# Reading an antibody interface on an HNH nuclease domain-containing protein

How does an antibody grip a surface that is partly oily and partly polar? The site on this HNH nuclease domain-containing protein from Pseudomonadota mixes aliphatic and aromatic side chains with acidic groups and backbone atoms, spread over helices and loops. Covering the nonpolar parts is favorable, but any polar group buried along the way needs a partner to replace water.

Target sequence: MSRTTEAERLVVQRVGQGIFREALLAYWGGRCPMTGISDPALLRASHIVPWSQCDNDAHRLDVHNGLLLSALWDAAFDAGLVSFTDDGSVLFSSKLTPDARGVLTSCSTDKLCGLTGAHAVNLRRHRQMYGFCD

Starting antibody Fv: VH: EVQLVESGGGLVQPGGSLRLSCAASGFTFDESQMHWVRQAPGKGLEWVGWIFVGTRNTNYADSVKGRFTISADTSKNTAYLQMNSLRAEDTAVYYCARAAFLLDESGVLALFIDYWGQGTLVTVSS VL: DIQMTQSPSSLSASVGDRVTITCRASQDIDDILAWYQQKPGKAPKLLIYSASSRPSGVPSRFSGSGSGTDFTLTISSLQPEDFATYYCQQGGAWRSTFGQGTKVEIK

Predicted structure:
Amino acid sequence: MSRTTEAERLVVQRVGQGIFREALLAYWGGRCPMTGISDPALLRASHIVPWSQCDNDAHRLDVHNGLLLSALWDAAFDAGLVSFTDDGSVLFSSKLTPDARGVLTSCSTDKLCGLTGAHAVNLRRHRQMYGFCD
Amino acid sequence: EVQLVESGGGLVQPGGSLRLSCAASGFTFDESQMHWVRQAPGKGLEWVGWIFVGTRNTNYADSVKGRFTISADTSKNTAYLQMNSLRAEDTAVYYCARAAFLLDESGVLALFIDYWGQGTLVTVSS
Amino acid sequence: DIQMTQSPSSLSASVGDRVTITCRASQDIDDILAWYQQKPGKAPKLLIYSASSRPSGVPSRFSGSGSGTDFTLTISSLQPEDFATYYCQQGGAWRSTFGQGTKVEIK
Repeated sequence: MSRTTEAERLVVQRVGQGIFREALLAYWGGRCPMTGISDPALLRASHIVPWSQCDNDAHRLDVHNGLLLSALWDAAFDAGLVSFTDDGSVLFSSKLTPDARGVLTSCSTDKLCGLTGAHAVNLRRHRQMYGFCD
Repeated sequence: EVQLVESGGGLVQPGGSLRLSCAASGFTFDESQMHWVRQAPGKGLEWVGWIFVGTRNTNYADSVKGRFTISADTSKNTAYLQMNSLRAEDTAVYYCARAAFLLDESGVLALFIDYWGQGTLVTVSS
Repeated sequence: DIQMTQSPSSLSASVGDRVTITCRASQDIDDILAWYQQKPGKAPKLLIYSASSRPSGVPSRFSGSGSGTDFTLTISSLQPEDFATYYCQQGGAWRSTFGQGTKVEIK
């Protein structure tokens, strides 16, 4: 149980996150479902339940525990400034400034399509983590 | 238990069309990736394409792209392969298959086909 | 697309023999490789996933190894029910390809 074991765990984590991104790109068709942006450099593989809070490795790498979001939407979602209902309606935190909300909404759909029951389970945990109402 | 039952195969003339069905049970269909794989008589396996049922996103082998369309109906737990502009080289047994994320002992999770249907024969002949 | 090349194309072996089948990928696929067994007139069956992991119900005489580009399926003691065609498959989120197959026949 040495530094070598720690380095091996970090390498496995990085490989797992790459696999997760590739799976999300395929699942979401290479586009952010909120903005339609398809430039890979502007897309992020966003965990719904964060990597560190997942129950096990199957949960960490499940495409139903992920969204493919543009950089701004990912930052907002990861920080708990936005969330989604089970059917994909956007929820905004009161902490989000009016200017930022205006930017997020100006070129975005108002509903996230493509969600499943498995997404809903993860989204409920996201809402609970960040204090959103059901 | 997981079951996949293909139907709709038969004899069709070149240039014709045929739609195959794959009735699924024993798993949560809208959370699955479904594949079509074919095997020409006496030949090996050839991947045709897949669909992620939840988003309806698909991918296809180059040999069928533009001619074949994979779709899914979640109310019927059924995947479809619509085959248009059929050619003699499309003659094969067509399998539907489910892929699942499988976790290895190193903690890596990836998609692998873990269940296959029994196949349905499509013959394209004049 | 990633080409998968199996060797040999066929082999003859006796019950009890150790059989080794290889699969080479045209580029690095890490350990994202599966092995399937197919008997005549039947659908393929998953034998090995992630290069070396054996699903429940697959006999322990089947083992897989390798990573990167070179992979091996080994049957440690061939049984009568193991005479079949074996395929490797590279997976991944985008596209999939199969090897051309290896037919294992009774000697």

All structures and binding outcomes here come from computer prediction, and none is an experimental measurement.

Antibody residues carry HC or LC for heavy or light chain, and residues without a prefix belong to the target. Numbering runs sequentially along each chain. Each step is compared with the parent sequence, the best design so far, and its swaps carry forward only if they improve on it.

## Step 1: HC F52H and HC L109R

What happens when hydrophobic residues in CDR-H2 and CDR-H3 turn polar?

Prediction: The variant is a much poorer predicted binder. In the parent sequence, HC Phe52 rests against Ala26 and Tyr27, and HC Leu109 against Ala58 and Leu61. The variant cannot be placed reliably on the target, so lost nonpolar packing is only a plausible explanation.

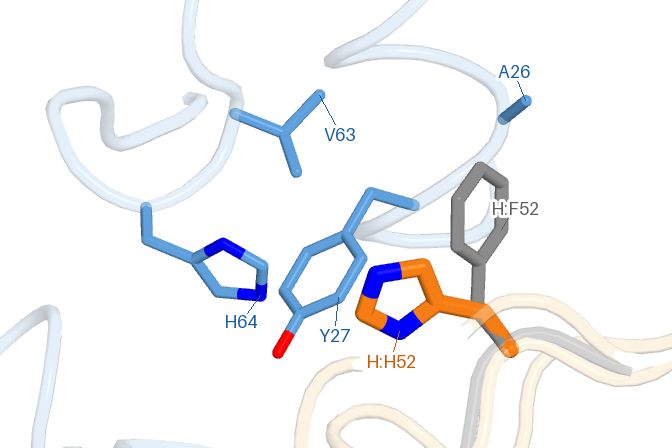
HC F52H, overlaid on the earlier pose near Ala26 and Tyr27, with the old side chain gray, the new one orange and target residues blue. In every panel, a dashed line is a polar contact in that particular model; the text counts only contacts that most of the models share.

## Step 2: HC D30S and HC F101L

How do smaller side chains fare in CDR-H1 and CDR-H3?

Prediction: This pair also makes a far poorer predicted binder. HC Asp30 only grazes Thr116 in the parent sequence, while HC Phe101 covers Ala23 and Val63. With no trustworthy pose for the variant, we cannot blame either swap alone.

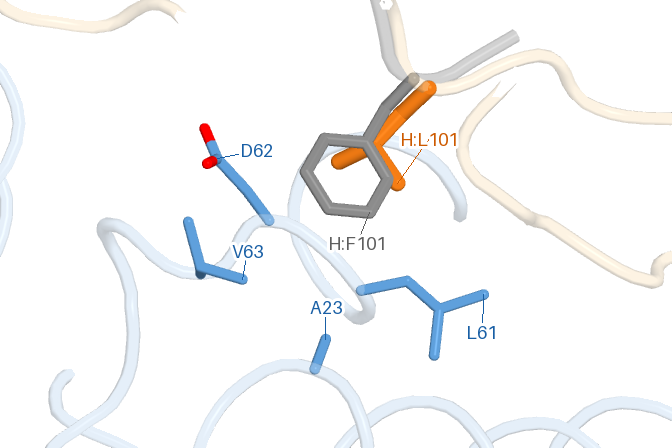
HC F101L beside Ala23, Leu61 and Val63.

## Step 3: HC T55P and LC W94Y

Suppose CDR-H2 takes a proline and CDR-L3 a smaller aromatic ring?

Prediction: We get a better predicted binder, and both swaps enter the parent sequence. HC Pro55 loses threonine's hydrogen bond to the Tyr27 backbone but stays against Tyr27 and Trp28, while HC Asn57 gains contact with Gly29. LC Trp94 lies on Leu25 and Ala26, whereas LC Tyr94 hydrogen-bonds to Glu22. A stiffer loop, the new polar contact or both may help.

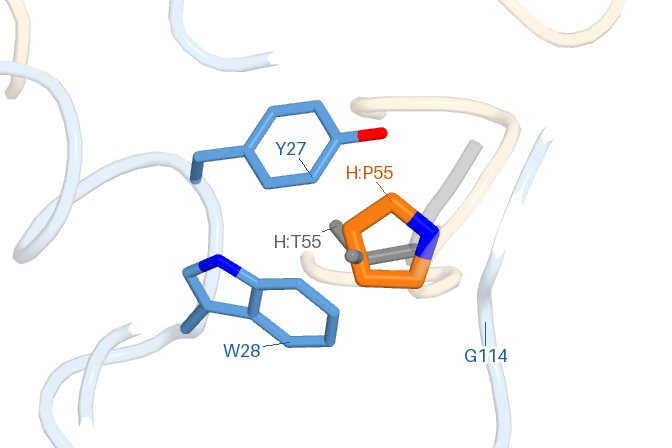
HC T55P beside Tyr27 and Trp28.

## Step 4: HC L109R and LC Y94R

What does positive charge do in CDR-H3 and CDR-L3?

Prediction: The variant is a comparable predicted binder, so neither swap stays. HC Arg109 retains contact with Leu61, hydrogen-bonds to the Ala58 backbone and forms a salt bridge with Asp62. LC Arg94 replaces the hydrogen bond to Glu22 with a salt bridge. The cost of shedding water may cancel these gains. Arginine's tolerance here casts suspicion on HC His52 in step 1, although the parent sequence differs.

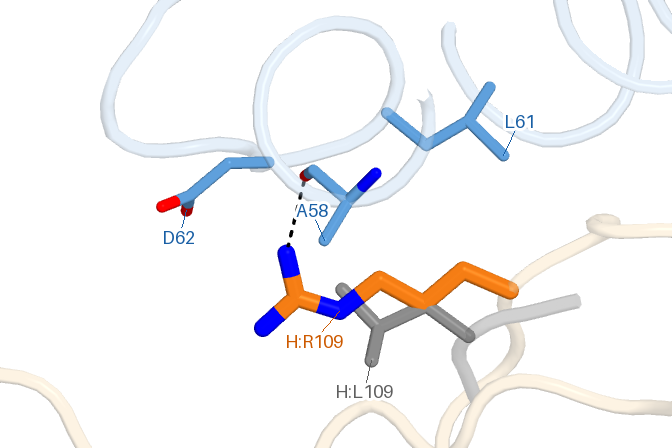
HC L109R beside Ala58, Leu61 and Asp62.

## Step 5: HC F52W and HC L109F

What if these CDR-H2 and CDR-H3 side chains grow larger?

Prediction: Together they give a better predicted binder and are carried forward. HC Trp52 keeps Tyr27 and trades Ala26 for Val63. HC Phe109 meets Ala58 and Leu61, as leucine does. Broader rings probably bury more nonpolar surface, though their contributions cannot be separated.

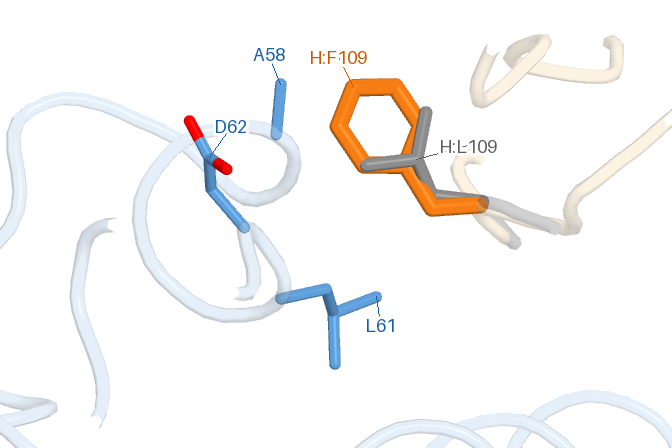
HC L109F near Ala58 and Leu61, with the old binder overlaid on the new pose.

## Step 6: HC unchanged, LC A93L

How does a longer aliphatic side chain fare in CDR-L3?

Prediction: This single swap yields a better predicted binder and joins the parent sequence. LC Ala93 touches Glu22, and LC Leu93 reaches Ala23 as well, plausibly covering more of the helix. Elsewhere, HC Trp50 leaves Ala26 and the HC Glu31 backbone gains a hydrogen bond to His64, so some benefit may be indirect.

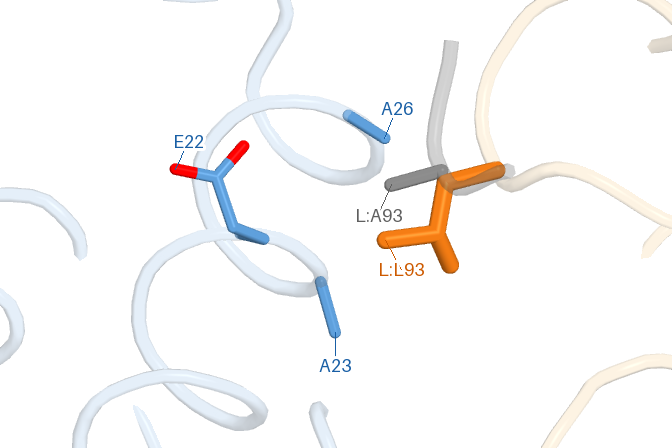
LC A93L beside Glu22, Ala23 and Ala26.

## Step 7: HC W52V and LC L93K

What about valine in CDR-H2 together with lysine in CDR-L3?

Prediction: A poorer predicted binder results. HC Val52 keeps Tyr27 but loses Val63, and LC Lys93 loses Ala23 without forming a salt bridge to Glu22. HC Phe109 shifts from Ala58 and Leu61 to Ala23, and the HC Glu31 backbone bond to His64 disappears. Reduced hydrophobic bulk seems to unsettle the wider interface.

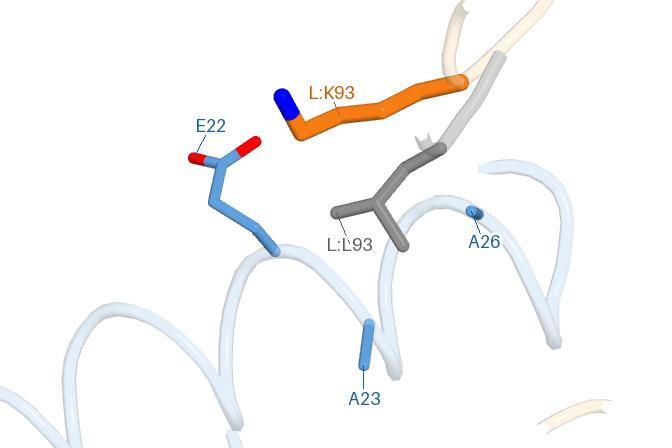
LC L93K beside Glu22, Ala23 and Ala26.

## Step 8: HC E31D

Does the length of this CDR-H1 acid matter?

Prediction: Aspartate makes about as good a predicted binder, and glutamate stays. HC Glu31 lies along His64, Thr116 and Ala118, hydrogen-bonding to the Ala118 backbone. HC Asp31 keeps His64 but bonds to Thr116 instead, apparently an even exchange.

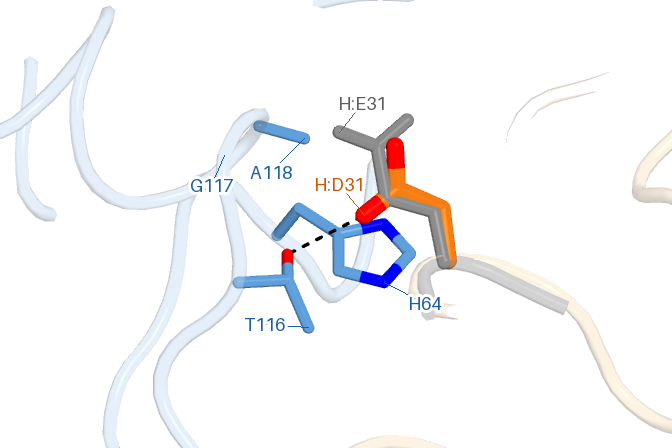
HC E31D beside His64, Thr116 and Ala118.

## Step 9: HC F101L, HC F112A and LC D30N

What follows from trimming CDR-H3's rings and neutralizing a CDR-L1 acid?

Prediction: The combination is a poorer predicted binder. HC Phe101 sits against Val63, whereas HC Leu101 only brushes Leu61 and Val63. The other swapped positions make no lasting target contact before or after. Looser packing may contribute, and HC Phe112 might support the loop from within.

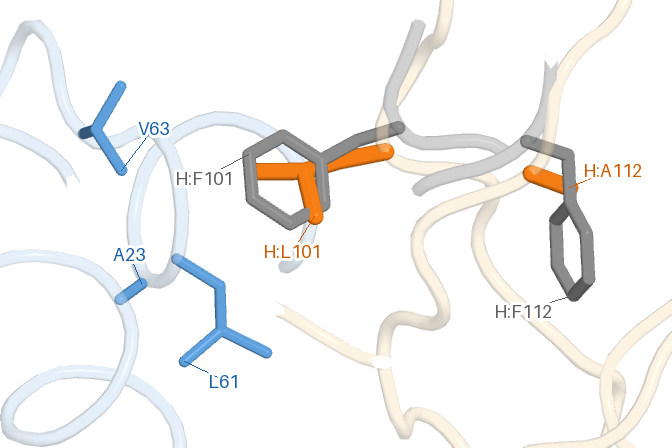
HC F101L and HC F112A, with Ala23, Leu61 and Val63.

## Step 10: HC E31R, HC F101P and HC F109A

How does a CDR-H1 charge reversal combine with smaller CDR-H3 residues?

Prediction: This design is a poorer predicted binder. HC Arg31 still touches His64 and Ala118 but loses glutamate's hydrogen bonds. HC Pro101 lets go of Val63, and HC Ala109 merely skims Ile19 and Leu61, where phenylalanine covers Ala58 and Leu61. Any of these losses could matter.

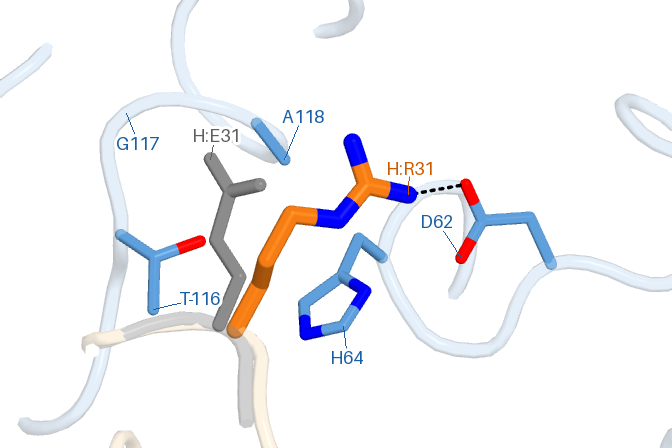
HC E31R beside His64, Thr116 and Ala118.

## Step 11: HC D104S

What does removing a CDR-H3 charge do?

Prediction: The variant is an essentially equivalent predicted binder and is set aside. Neither aspartate nor serine engages the target persistently, which fits the lack of change.

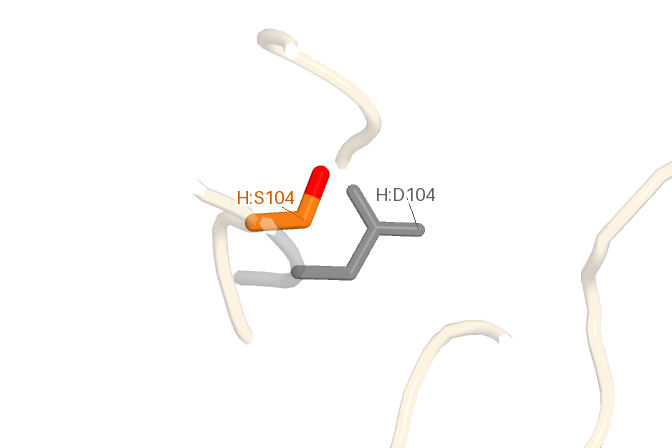
HC D104S, with no target residue near enough to draw.

## Step 12: HC A100E, HC F101L and HC D104S

And if that serine comes with a glutamate and a leucine in the same loop?

Prediction: The trio makes a better predicted binder and becomes the parent sequence. HC Leu101 retains Val63, while neither HC Glu100 nor HC Ser104 holds a target contact. HC Leu103 and HC Phe109 now reach Ile19, and HC Asp30 hydrogen-bonds to the Gly117 backbone. In exchange, HC Trp52 leaves Val63, HC Phe109 leaves Ala58 and LC Leu93 leaves Ala23. The loop may settle differently, but no swap earns sole credit. HC F101L also appears in steps 2 and 9, so its context evidently matters.

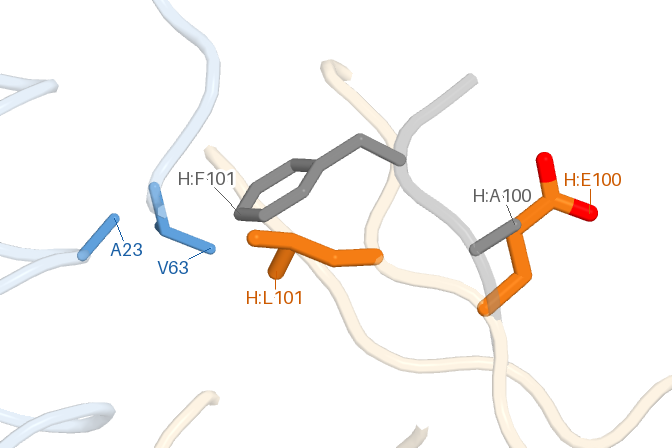
HC F101L and HC A100E, with Ala23 and Val63.

## Step 13: HC W52F and HC P55S

How does CDR-H2 fare with phenylalanine and serine?

Prediction: We get a poorer predicted binder. HC Phe52 adds Ala26 to its Tyr27 contact, and HC Ser55 keeps Tyr27 and Trp28 while adding hydrogen bonds with Tyr27. Yet HC Leu103 loses Ile19, LC Leu93 loses Glu22, and the HC Glu31 backbone bond to His64 breaks. Local gains seem to come at the expense of overall fit.

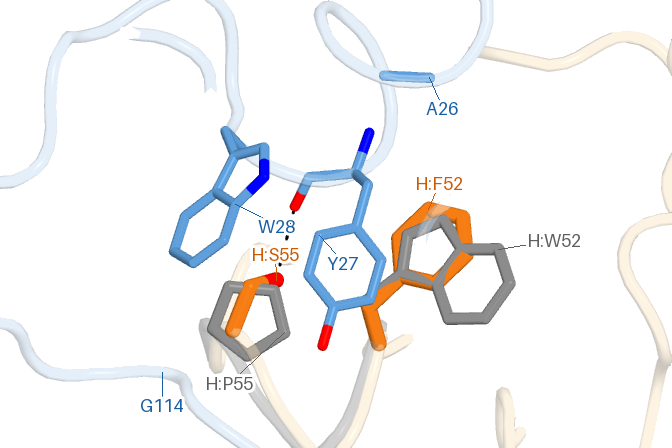
HC P55S and HC W52F beside Ala26, Tyr27 and Trp28.

## Step 14: HC E31V and HC L101E

Suppose CDR-H1 gives up an acid and CDR-H3 gains one?

Prediction: The result is a poorer predicted binder. HC Val31 keeps His64 and Thr116 but loses Ala118. HC Glu101 abandons Val63 and sits near Asp62, where like charges probably repel. CDR-H3 also loses contacts with Ile19 and Leu61.

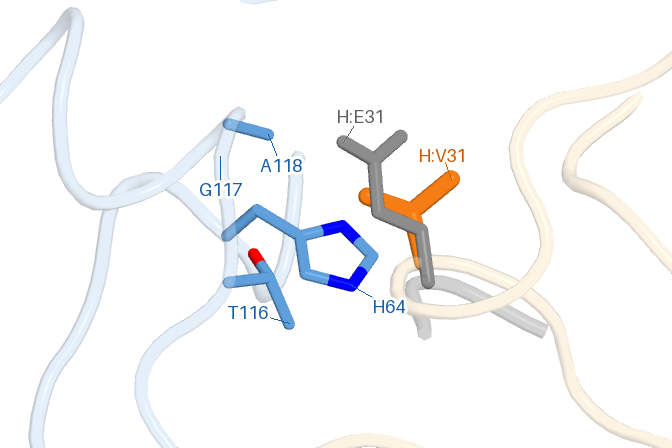
HC E31V beside His64, Thr116 and Ala118.

## Step 15: HC L102I and HC A110M

Do these hydrophobic swaps in CDR-H3 register?

Prediction: The design is a similar predicted binder, and the parent sequence stands. Neither position holds the target before or after, and LC Leu93 losing Ala26 has little apparent cost.

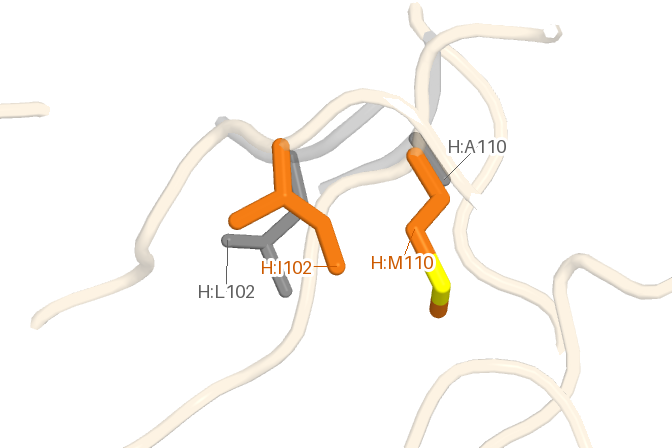
HC L102I and HC A110M, with no target residue near enough to draw.

## Step 16: HC N57R and HC L101I

What do arginine in CDR-H2 and isoleucine in CDR-H3 bring?

Prediction: They produce a much poorer predicted binder. HC Arg57 stays against Trp28 and Gly29 but lacks asparagine's hydrogen bond to the Ala26 backbone. HC Ile101, branched nearer its backbone than leucine, hardly reaches Val63. The HC Glu31 backbone bond to His64 also goes. Either swap could disturb a close fit.

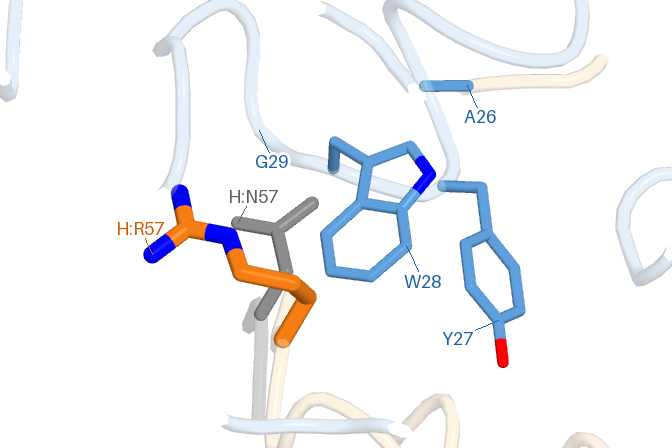
HC N57R beside Ala26, Trp28 and Gly29.

## What does this target want?

The best design comes from step 12. It has a confidently modelled interface and is a far better predicted binder than the start, carrying HC F52W, T55P, A100E, F101L, D104S and L109F, plus LC A93L and W94Y.

Final sequence: VH: EVQLVESGGGLVQPGGSLRLSCAASGFTFDESQMHWVRQAPGKGLEWVGWIWVGPRNTNYADSVKGRFTISADTSKNTAYLQMNSLRAEDTAVYYCARAELLLSESGVFALFIDYWGQGTLVTVSS VL: DIQMTQSPSSLSASVGDRVTITCRASQDIDDILAWYQQKPGKAPKLLIYSASSRPSGVPSRFSGSGSGTDFTLTISSLQPEDFATYYCQQGGLYRSTFGQGTKVEIK

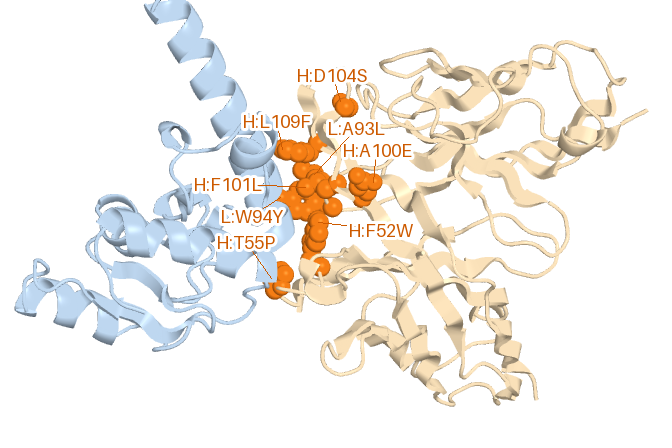
The final complex, with the target pale blue, the binder pale orange and side chains changed from the start as orange spheres.

The predictions favor broad hydrophobic coverage: HC Trp52 and HC Pro55 around Tyr27, HC Leu103 on Ile19, and HC Phe109 across Ile19, Ala23 and Leu61. Val63 suits leucine or phenylalanine at HC 101, depending on context. LC Leu93 and LC Tyr94 cover Ala26, and LC A93L is the only swap that improves the prediction when tried alone.

They also favor polar anchors to the target's backbone: HC Asp30 to Gly117, HC Glu31 to Ala118 and HC Asn57 to Ala26. Aspartate serves about equally at HC 31 by bonding to Thr116.

The swaps to be wary of, all judged in combinations, shrink HC 52, strip HC 109 to alanine, put an acid near Asp62 or replace those anchors with arginine. Added salt bridges bring no net predicted gain here, so judge each new contact by what happens across the whole interface.